Interviewer: The target is an SsgA family sporulation and cell division regulator from Nocardioides guangzhouensis: MSANRSVGSGWRHCTSARSAFGVCRDARSEGNHAPMNEDTSDATVAHALPMHAFVADSGMAPITVELQYDPADPYAVAAVFHGDDDPVRWLLGRDLLHDGTRVAVGHGDVHVWPSVGPGGSWVVVVELISPDGRVMVQAERDDVDAFLEASARLVPYGAESAYCDVDTLIADLLTSSPGDPTTRRGR

The starting design is a 68-residue minibinder: MYVLTYDFEDKILRVWREEDYEESPRDYIMAFASSEEEVNRIARKILDEPGGRVVLVGGLKLERVVPN

A model of the two together, with the target as the first chain:
Amino acid sequence: MSANRSVGSGWRHCTSARSAFGVCRDARSEGNHAPMNEDTSDATVAHALPMHAFVADSGMAPITVELQYDPADPYAVAAVFHGDDDPVRWLLGRDLLHDGTRVAVGHGDVHVWPSVGPGGSWVVVVELISPDGRVMVQAERDDVDAFLEASARLVPYGAESAYCDVDTLIADLLTSSPGDPTTRRGR
Amino acid sequence: MYVLTYDFEDKILRVWREEDYEESPRDYIMAFASSEEEVNRIARKILDEPGGRVVLVGGLKLERVVPN
Repeated sequence: MSANRSVGSGWRHCTSARSAFGVCRDARSEGNHAPMNEDTSDATVAHALPMHAFVADSGMAPITVELQYDPADPYAVAAVFHGDDDPVRWLLGRDLLHDGTRVAVGHGDVHVWPSVGPGGSWVVVVELISPDGRVMVQAERDDVDAFLEASARLVPYGAESAYCDVDTLIADLLTSSPGDPTTRRGR
Repeated sequence: MYVLTYDFEDKILRVWREEDYEESPRDYIMAFASSEEEVNRIARKILDEPGGRVVLVGGLKLERVVPN
């Protein structure tokens, strides 16, 4: 499935993006999720980025999106959308986001590609697709690059398996139906 | 208004009048422009490589849309 990027097809109801996502809302775990995983205090990265969501009739609305990276889930980036309502959280593949800064990439529910914003600067567009609709947001490419560079200082690209919790990986795979195409993680 | 789309596989930039734009699996929206000058500026930014090609869709005529 190649996502169409027409001006009108994905834009009509971008303001309802939170209802369009199948999301994990527990981005902020304080607790002891695993009794055996006691005192693992790893550095993480969190950058709150000013973005713009595409809305009906070629409009754009400002939205703050916090990108988060935790080496305990080294293949993923969390994107937390702070709209008018409760925050909405998506997991994106870190490689997908990284590659999408330079070329169009995407699978299933997530597509990422470079674009040129109204001020003439490079931006990164992220398209998120759910049964409830489509959302597109854009961010300055420099901001996305800075976040990804910070994440790579924690876990270099290609070194993720040394940091990964195997049980977390298996749980992520099992929440995607075996043999079904739907996934929330992108690459 | 103009829409600029790019096919990353074939490295083709397409320029459309906004009302003529049609979705395609391989064409990604790269920019919106309100003038021919803006189209040229953006096209040069996108096609900063020798092999880039520009297609003006639907008989659209623009002066000096030049890659590089």

How does it sit?

Designer: Every structure and binding outcome here is a computational prediction, not a measurement. The binder's third strand lies along a target strand, with Ile29 and Met30 hydrogen bonding through their backbones to the target's Trp113, Ser115 and Val116. Binder Phe8 and Tyr28 pack around target Ala104, while the binder's helix covers target Val116 and reaches Trp122.

Interviewer: Is the first mutation, methionine 30 to alanine, a gain or a loss?

Designer: A large predicted loss. Met30 rests on the target's Pro114, and with alanine no reliable pose emerges. The starting interface seems to need that packing.

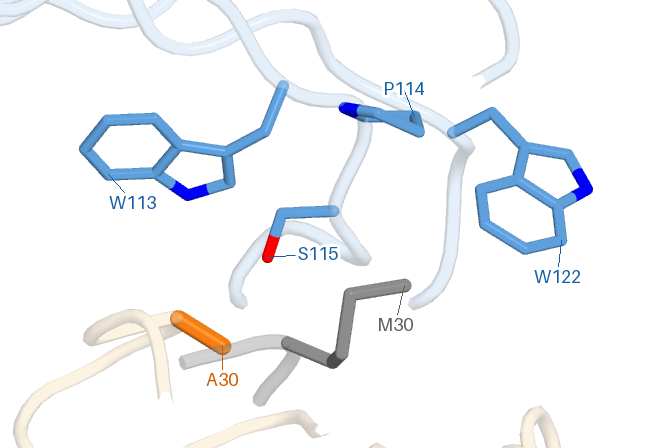
Methionine 30 to alanine near target Pro114 and Ser115, with the old side chain gray, the new one orange and target residues blue. Each close-up shows one of several predicted models, with close polar atoms joined by dashes; the text counts only contacts that most of the models share.

Interviewer: Does binding survive glutamate 18 to tryptophan intact?

Designer: No, predicted binding weakens sharply. Glu18, in a loop, hydrogen bonds to target Ser58. The variant has no convincing placement, perhaps because a bulky ring suits this polar contact poorly.

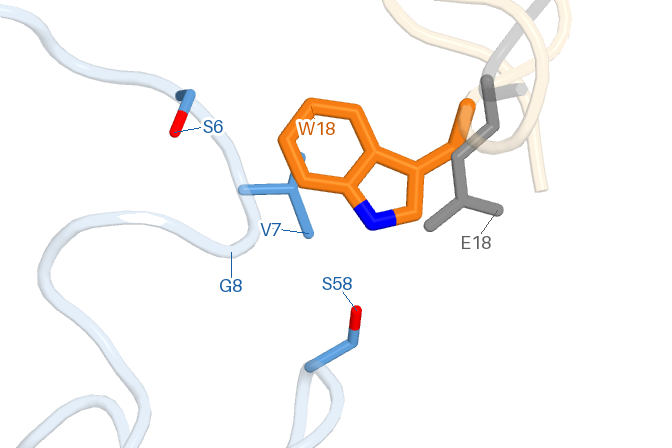
Glutamate 18 to tryptophan, overlaid on the earlier pose, near target Ser6 and Ser58.

Interviewer: Does proline 50 to tyrosine retain less affinity than the starting design?

Designer: No, it is predicted to hold far more. Pro50, on the helix, has no stable contact. Tyrosine packs against the target's Arg102, Pro114 and Trp122 and hydrogen bonds to the Arg102 backbone. The pose shifts, and binder Glu49 also meets Trp122. The ring probably fills unused space. This becomes the working design.

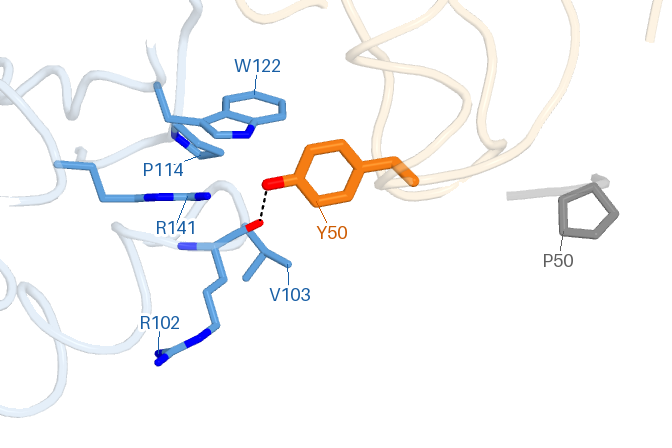
Proline 50 to tyrosine, with the old binder overlaid on the new pose, near target Arg102, Pro114 and Trp122.

Interviewer: On that background, is methionine 30 to alanine a gain or a loss?

Designer: Seemingly neither in the model, so Met30 stays. Alanine gives up packing on target Pro114 and Ser115 but keeps the backbone bonds. Tyr50 also covers Pro114, which may make methionine dispensable.

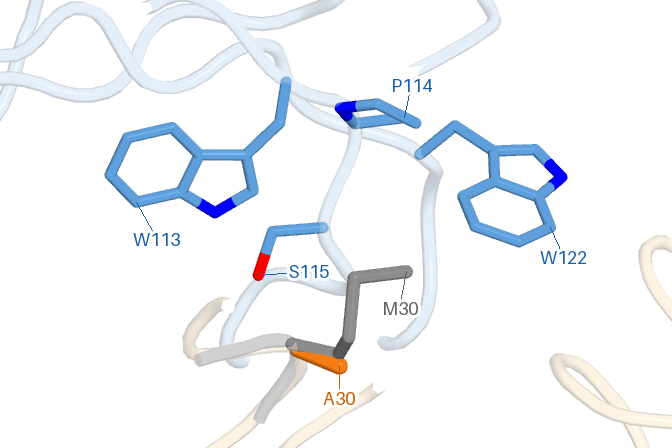
Methionine 30 to alanine beside target Trp113, Pro114 and Ser115.

Interviewer: Does binding survive tyrosine 28 to glutamine?

Designer: It is expected to weaken greatly. Both strand residues touch target Ala104 and Trp113, so the contacts alone don't explain it. A flat aromatic ring plausibly covers that surface better than a flexible amide.

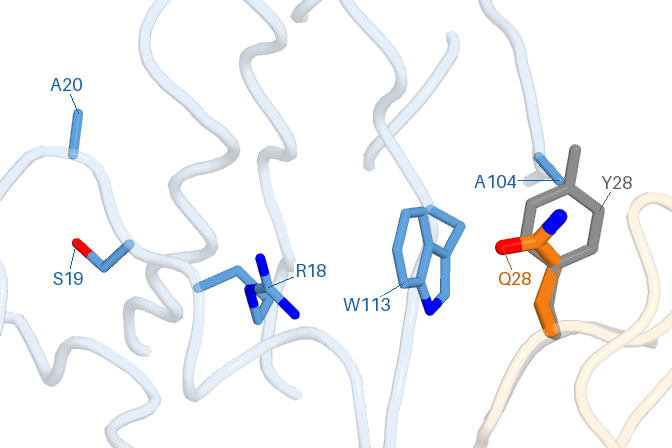
Tyrosine 28 to glutamine beside target Ala104 and Trp113.

Interviewer: Does serine 24 to leucine, with phenylalanine 32 to lysine, retain less affinity?

Designer: Yes, far less, by prediction. Loop position 24 has no lasting contact either way. On the strand, Phe32 packs against target Trp11, whereas lysine only grazes target Ser58. The pose moves and Tyr50 leaves target Pro114. This round can't divide the blame.

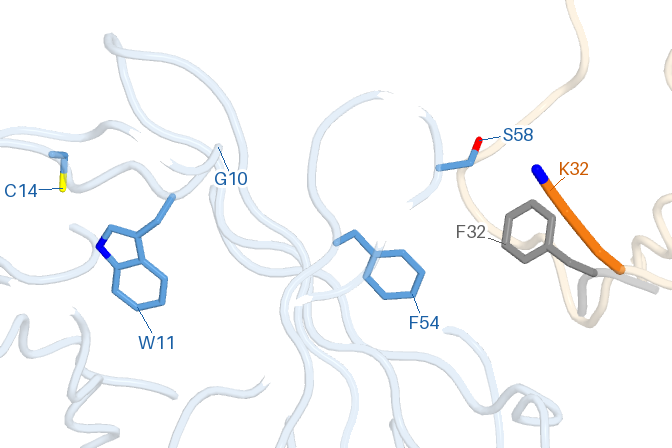
Phenylalanine 32 to lysine near target Trp11, Phe54 and Ser58.

Interviewer: Is phenylalanine 8 to methionine, with tyrosine 21 to glutamate, a gain or a loss?

Designer: A predicted loss. Phe8, in a loop, touches target Val103, Ala104 and Pro114, and methionine drops Val103 as the pose shifts. Glu21 forms a salt bridge with target Arg5 where tyrosine had no regular partner, but either mutation could be responsible.

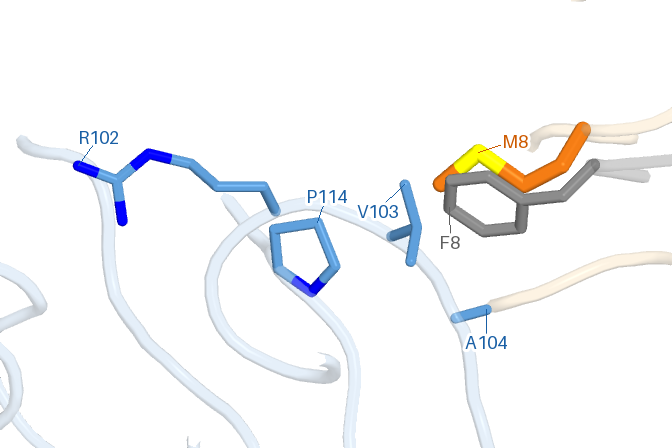
Phenylalanine 8 to methionine beside target Val103, Ala104 and Pro114.

Interviewer: Does binding survive phenylalanine 8 to tyrosine alone?

Designer: No, computed binding falls steeply. The pose shifts and target Val103 is again lost. The added hydroxyl probably fits badly on this nonpolar patch.

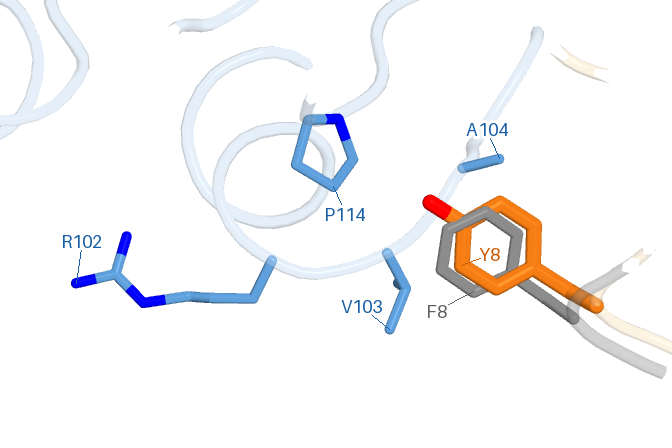
Phenylalanine 8 to tyrosine beside target Val103, Ala104 and Pro114.

Interviewer: Does phenylalanine 8 to glutamate, with aspartate 27 to glutamate, retain less affinity?

Designer: Yes, much less in the model. Glu8 keeps only target Val103, and loop position 27 has no steady partner before or after. The binder resettles, gaining contacts with target Trp122 but pulling Tyr50 off Pro114. I suspect the charge on a nonpolar patch, though it isn't isolated.

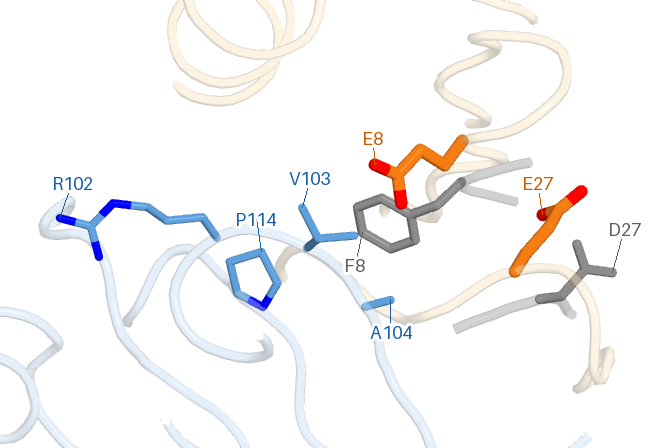
Phenylalanine 8 to glutamate and aspartate 27 to glutamate, with target Val103, Ala104 and Pro114.

Interviewer: Is proline 25 to threonine a gain or a loss?

Designer: A predicted wash, and Pro25 stays. Neither loop residue holds on to the target, so there is presumably little to disturb.

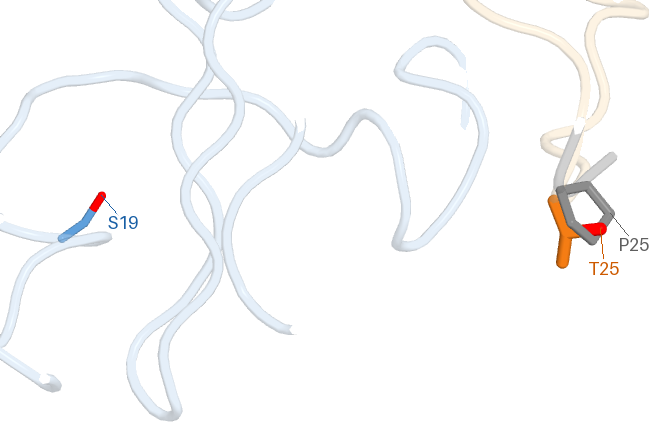
Proline 25 to threonine, with target Ser19.

Interviewer: Does binding survive methionine 30 to asparagine?

Designer: No, the predicted drop is large. Asn30 loses the backbone bonds to target Ser115 and Val116 and touches target Trp11 instead. Binder Ile29 loses its backbone bonds too, and Tyr50 leaves target Pro114. Since alanine is tolerated on this background, lost bulk can't be the whole reason. Asparagine's polar amide may upset the strand pairing.

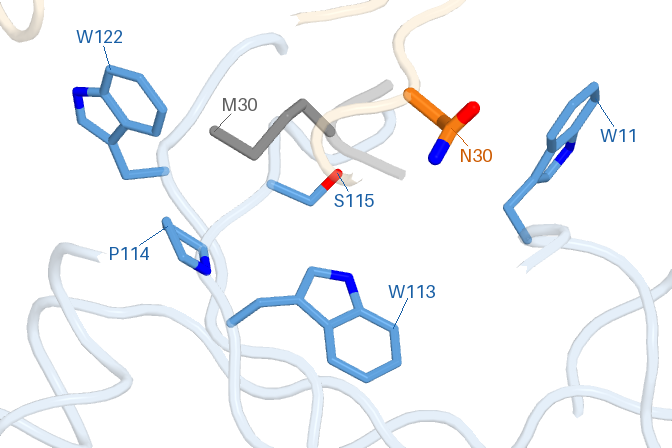
Methionine 30 to asparagine, with target Trp11, Pro114 and Ser115.

Interviewer: Does tyrosine 50 to tryptophan retain less affinity?

Designer: No, about the same is predicted, so tyrosine stays. Tryptophan keeps the hydrogen bond to target Arg102 and the packing on Pro114 and Trp122. The pose adjusts, losing the packing on Arg102 and binder Met30's contact with Pro114. Either ring seems to serve.

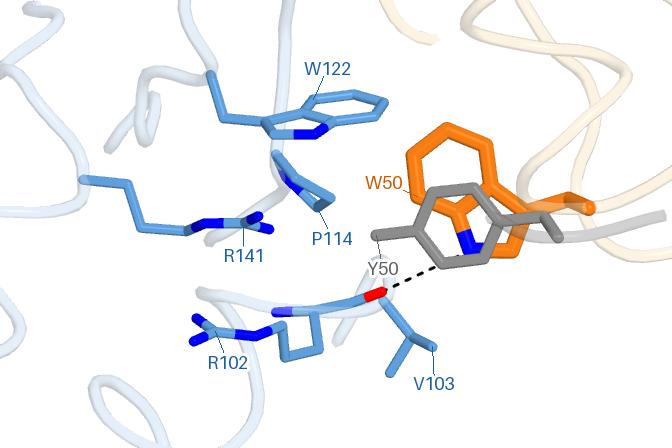
Tyrosine 50 to tryptophan among target Arg102, Pro114 and Trp122.

Interviewer: Is glutamate 23 to lysine a gain or a loss?

Designer: Neither, in the prediction, and Glu23 stays. It has no firm contact in this pose. Lysine comes near the like-charged target Arg134, but a flexible loop may soften the repulsion.

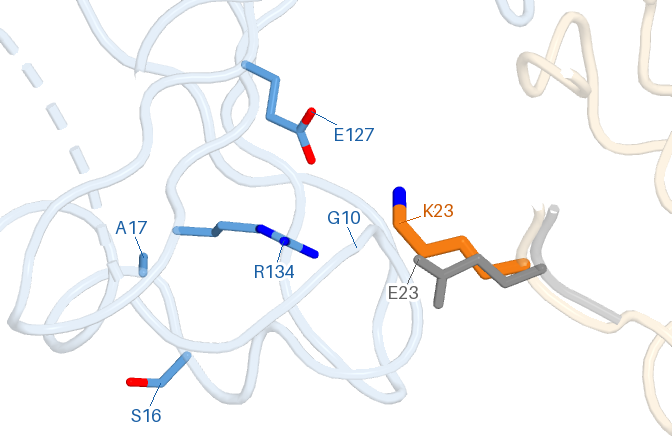
Glutamate 23 to lysine near target Glu127 and Arg134.

Interviewer: Does binding survive methionine 30 to alanine together with alanine 31 to glycine?

Designer: Yes, and it is predicted to improve. Ala30 sheds methionine's packing but keeps the backbone bonds, while position 31 still only brushes target Ser115 and Val116. The pose shifts, and binder Lys45 regains a contact with target Ser121. Ala30 alone was neutral, which points to glycine or the combination, perhaps letting the strand settle better. Both join Tyr50 in the working design.

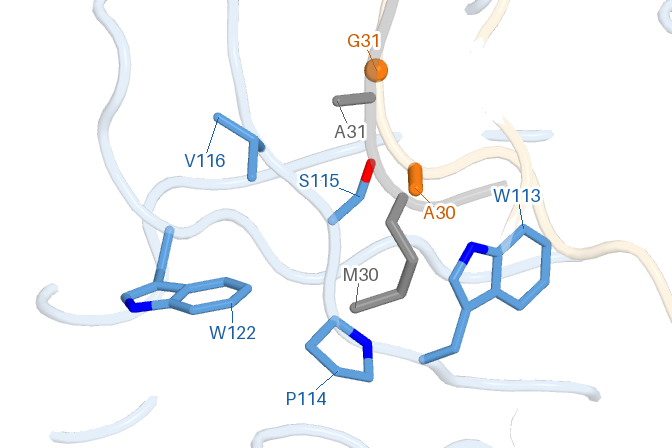
Methionine 30 to alanine and alanine 31 to glycine along target Pro114, Ser115 and Val116.

Interviewer: Does glutamate 18 to arginine retain less affinity?

Designer: No, computed affinity holds level, and Glu18 stays. Arginine also hydrogen bonds to target Ser58, suggesting that polarity matters more here than the sign of the charge.

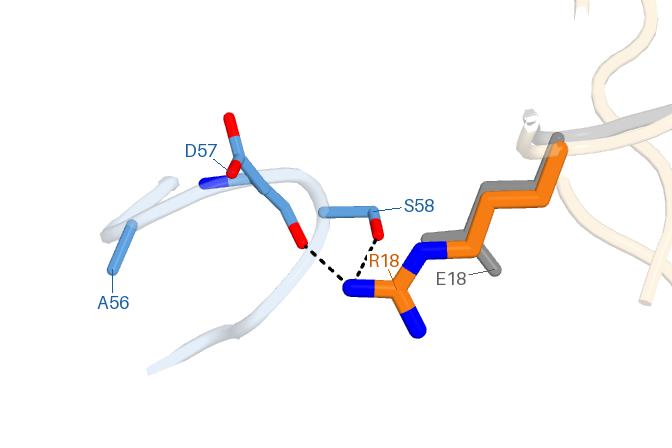
Glutamate 18 to arginine near target Asp57 and Ser58.

Interviewer: Is serine 24 to leucine, by itself, a gain or a loss?

Designer: A modelled loss. Ser24 now lightly touches target Arg5, and leucine finds no stable partner. A salt bridge that binder Glu23 makes with target Arg134 in the working design also disappears, so leucine may rearrange the loop.

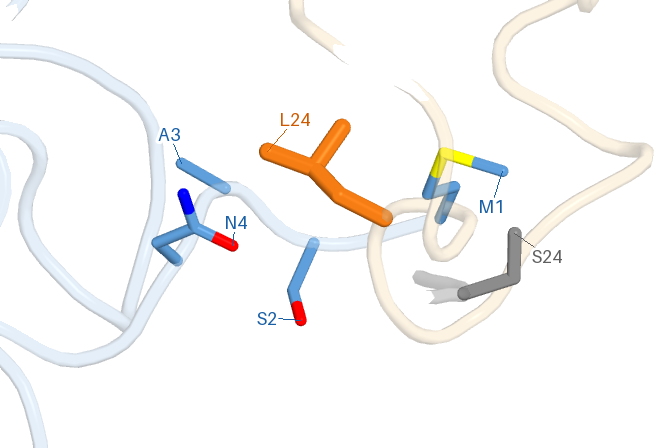
Serine 24 to leucine, with the old binder overlaid on the new pose, near target Met1 to Asn4.

Interviewer: Does binding survive glutamate 18 to lysine with phenylalanine 32 to lysine?

Designer: No, it is expected to weaken. Lys18 trades the hydrogen bond with target Ser58 for one to the Asp57 backbone. Phe32 now packs on target Phe54 and Met60, while lysine loses Met60 and bonds to the Ser58 backbone. Arginine's tolerance at 18 makes me suspect the missing ring, but neither lysine is tested alone.

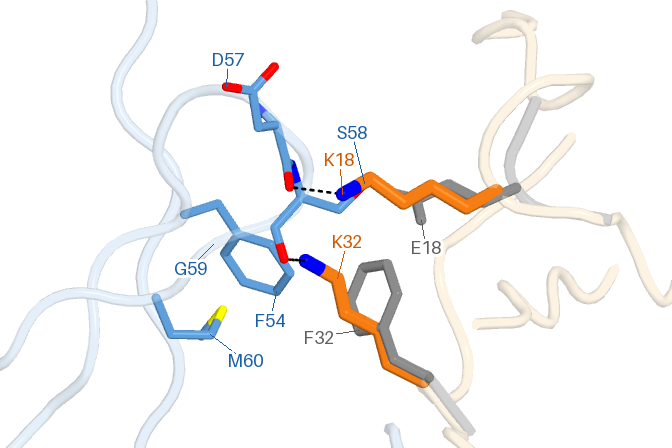
Phenylalanine 32 to lysine and glutamate 18 to lysine near target Phe54, Asp57, Ser58 and Met60.

Interviewer: Does proline 25 to glutamate, with valine 57 to glutamate, retain less affinity?

Designer: No, about the same is predicted, and neither is kept. Glu25 gives up proline's contact with target Met1, and binder position 57 has no consistent contact either way. Both seem peripheral.

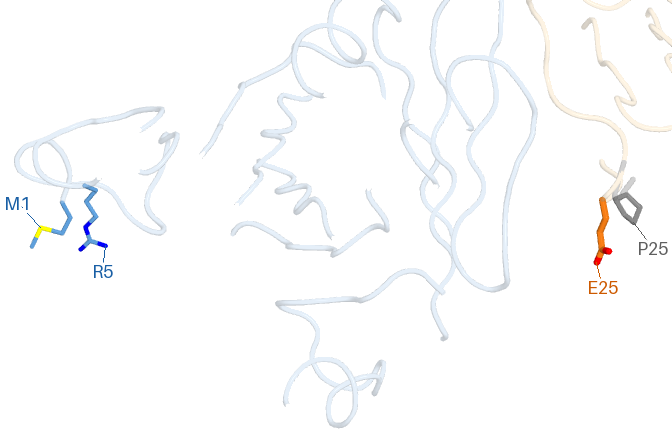
Proline 25 to glutamate near target Met1 and Arg5.

Interviewer: Which design is best overall?

Designer: The one carrying Ala30, Gly31 and Tyr50, predicted to bind far better than the start, with a confidently modelled interface: MYVLTYDFEDKILRVWREEDYEESPRDYIAGFASSEEEVNRIARKILDEYGGRVVLVGGLKLERVVPN

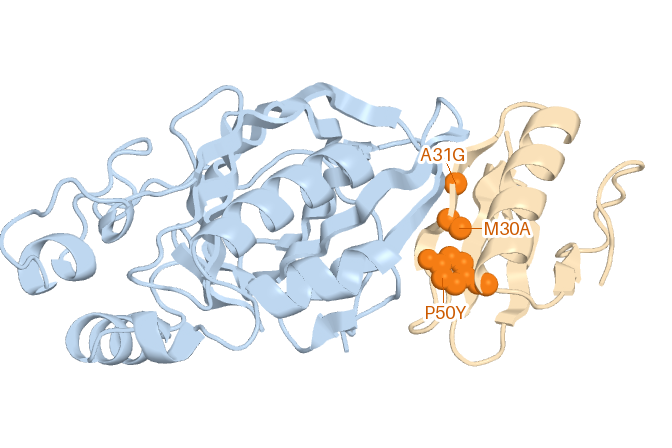
The final complex, with the target pale blue, the binder pale orange and side chains that differ from the start as orange spheres.

Interviewer: What does this target want from a binder?

Designer: The predictions favor backbone pairing of binder positions 29 and 30 with target Trp113, Ser115 and Val116, surrounded by aromatic rings. That means tyrosine or tryptophan at 50 against target Pro114 and Trp122, phenylalanine at 8 and tyrosine at 28 around target Ala104, and probably phenylalanine at 32 on target Phe54 and Met60. With Tyr50 present, they favor alanine at 30 paired with glycine at 31. Binder Ile42, Lys45 and Ile46 cover target Val116, though they are never varied, and position 18 suits a polar partner for target Ser58.

They disfavor tryptophan at 18, leucine at 24, glutamine at 28, asparagine at 30 and even an added hydroxyl at 8. Trimming Met30 looks safe only once the ring at 50 is in place.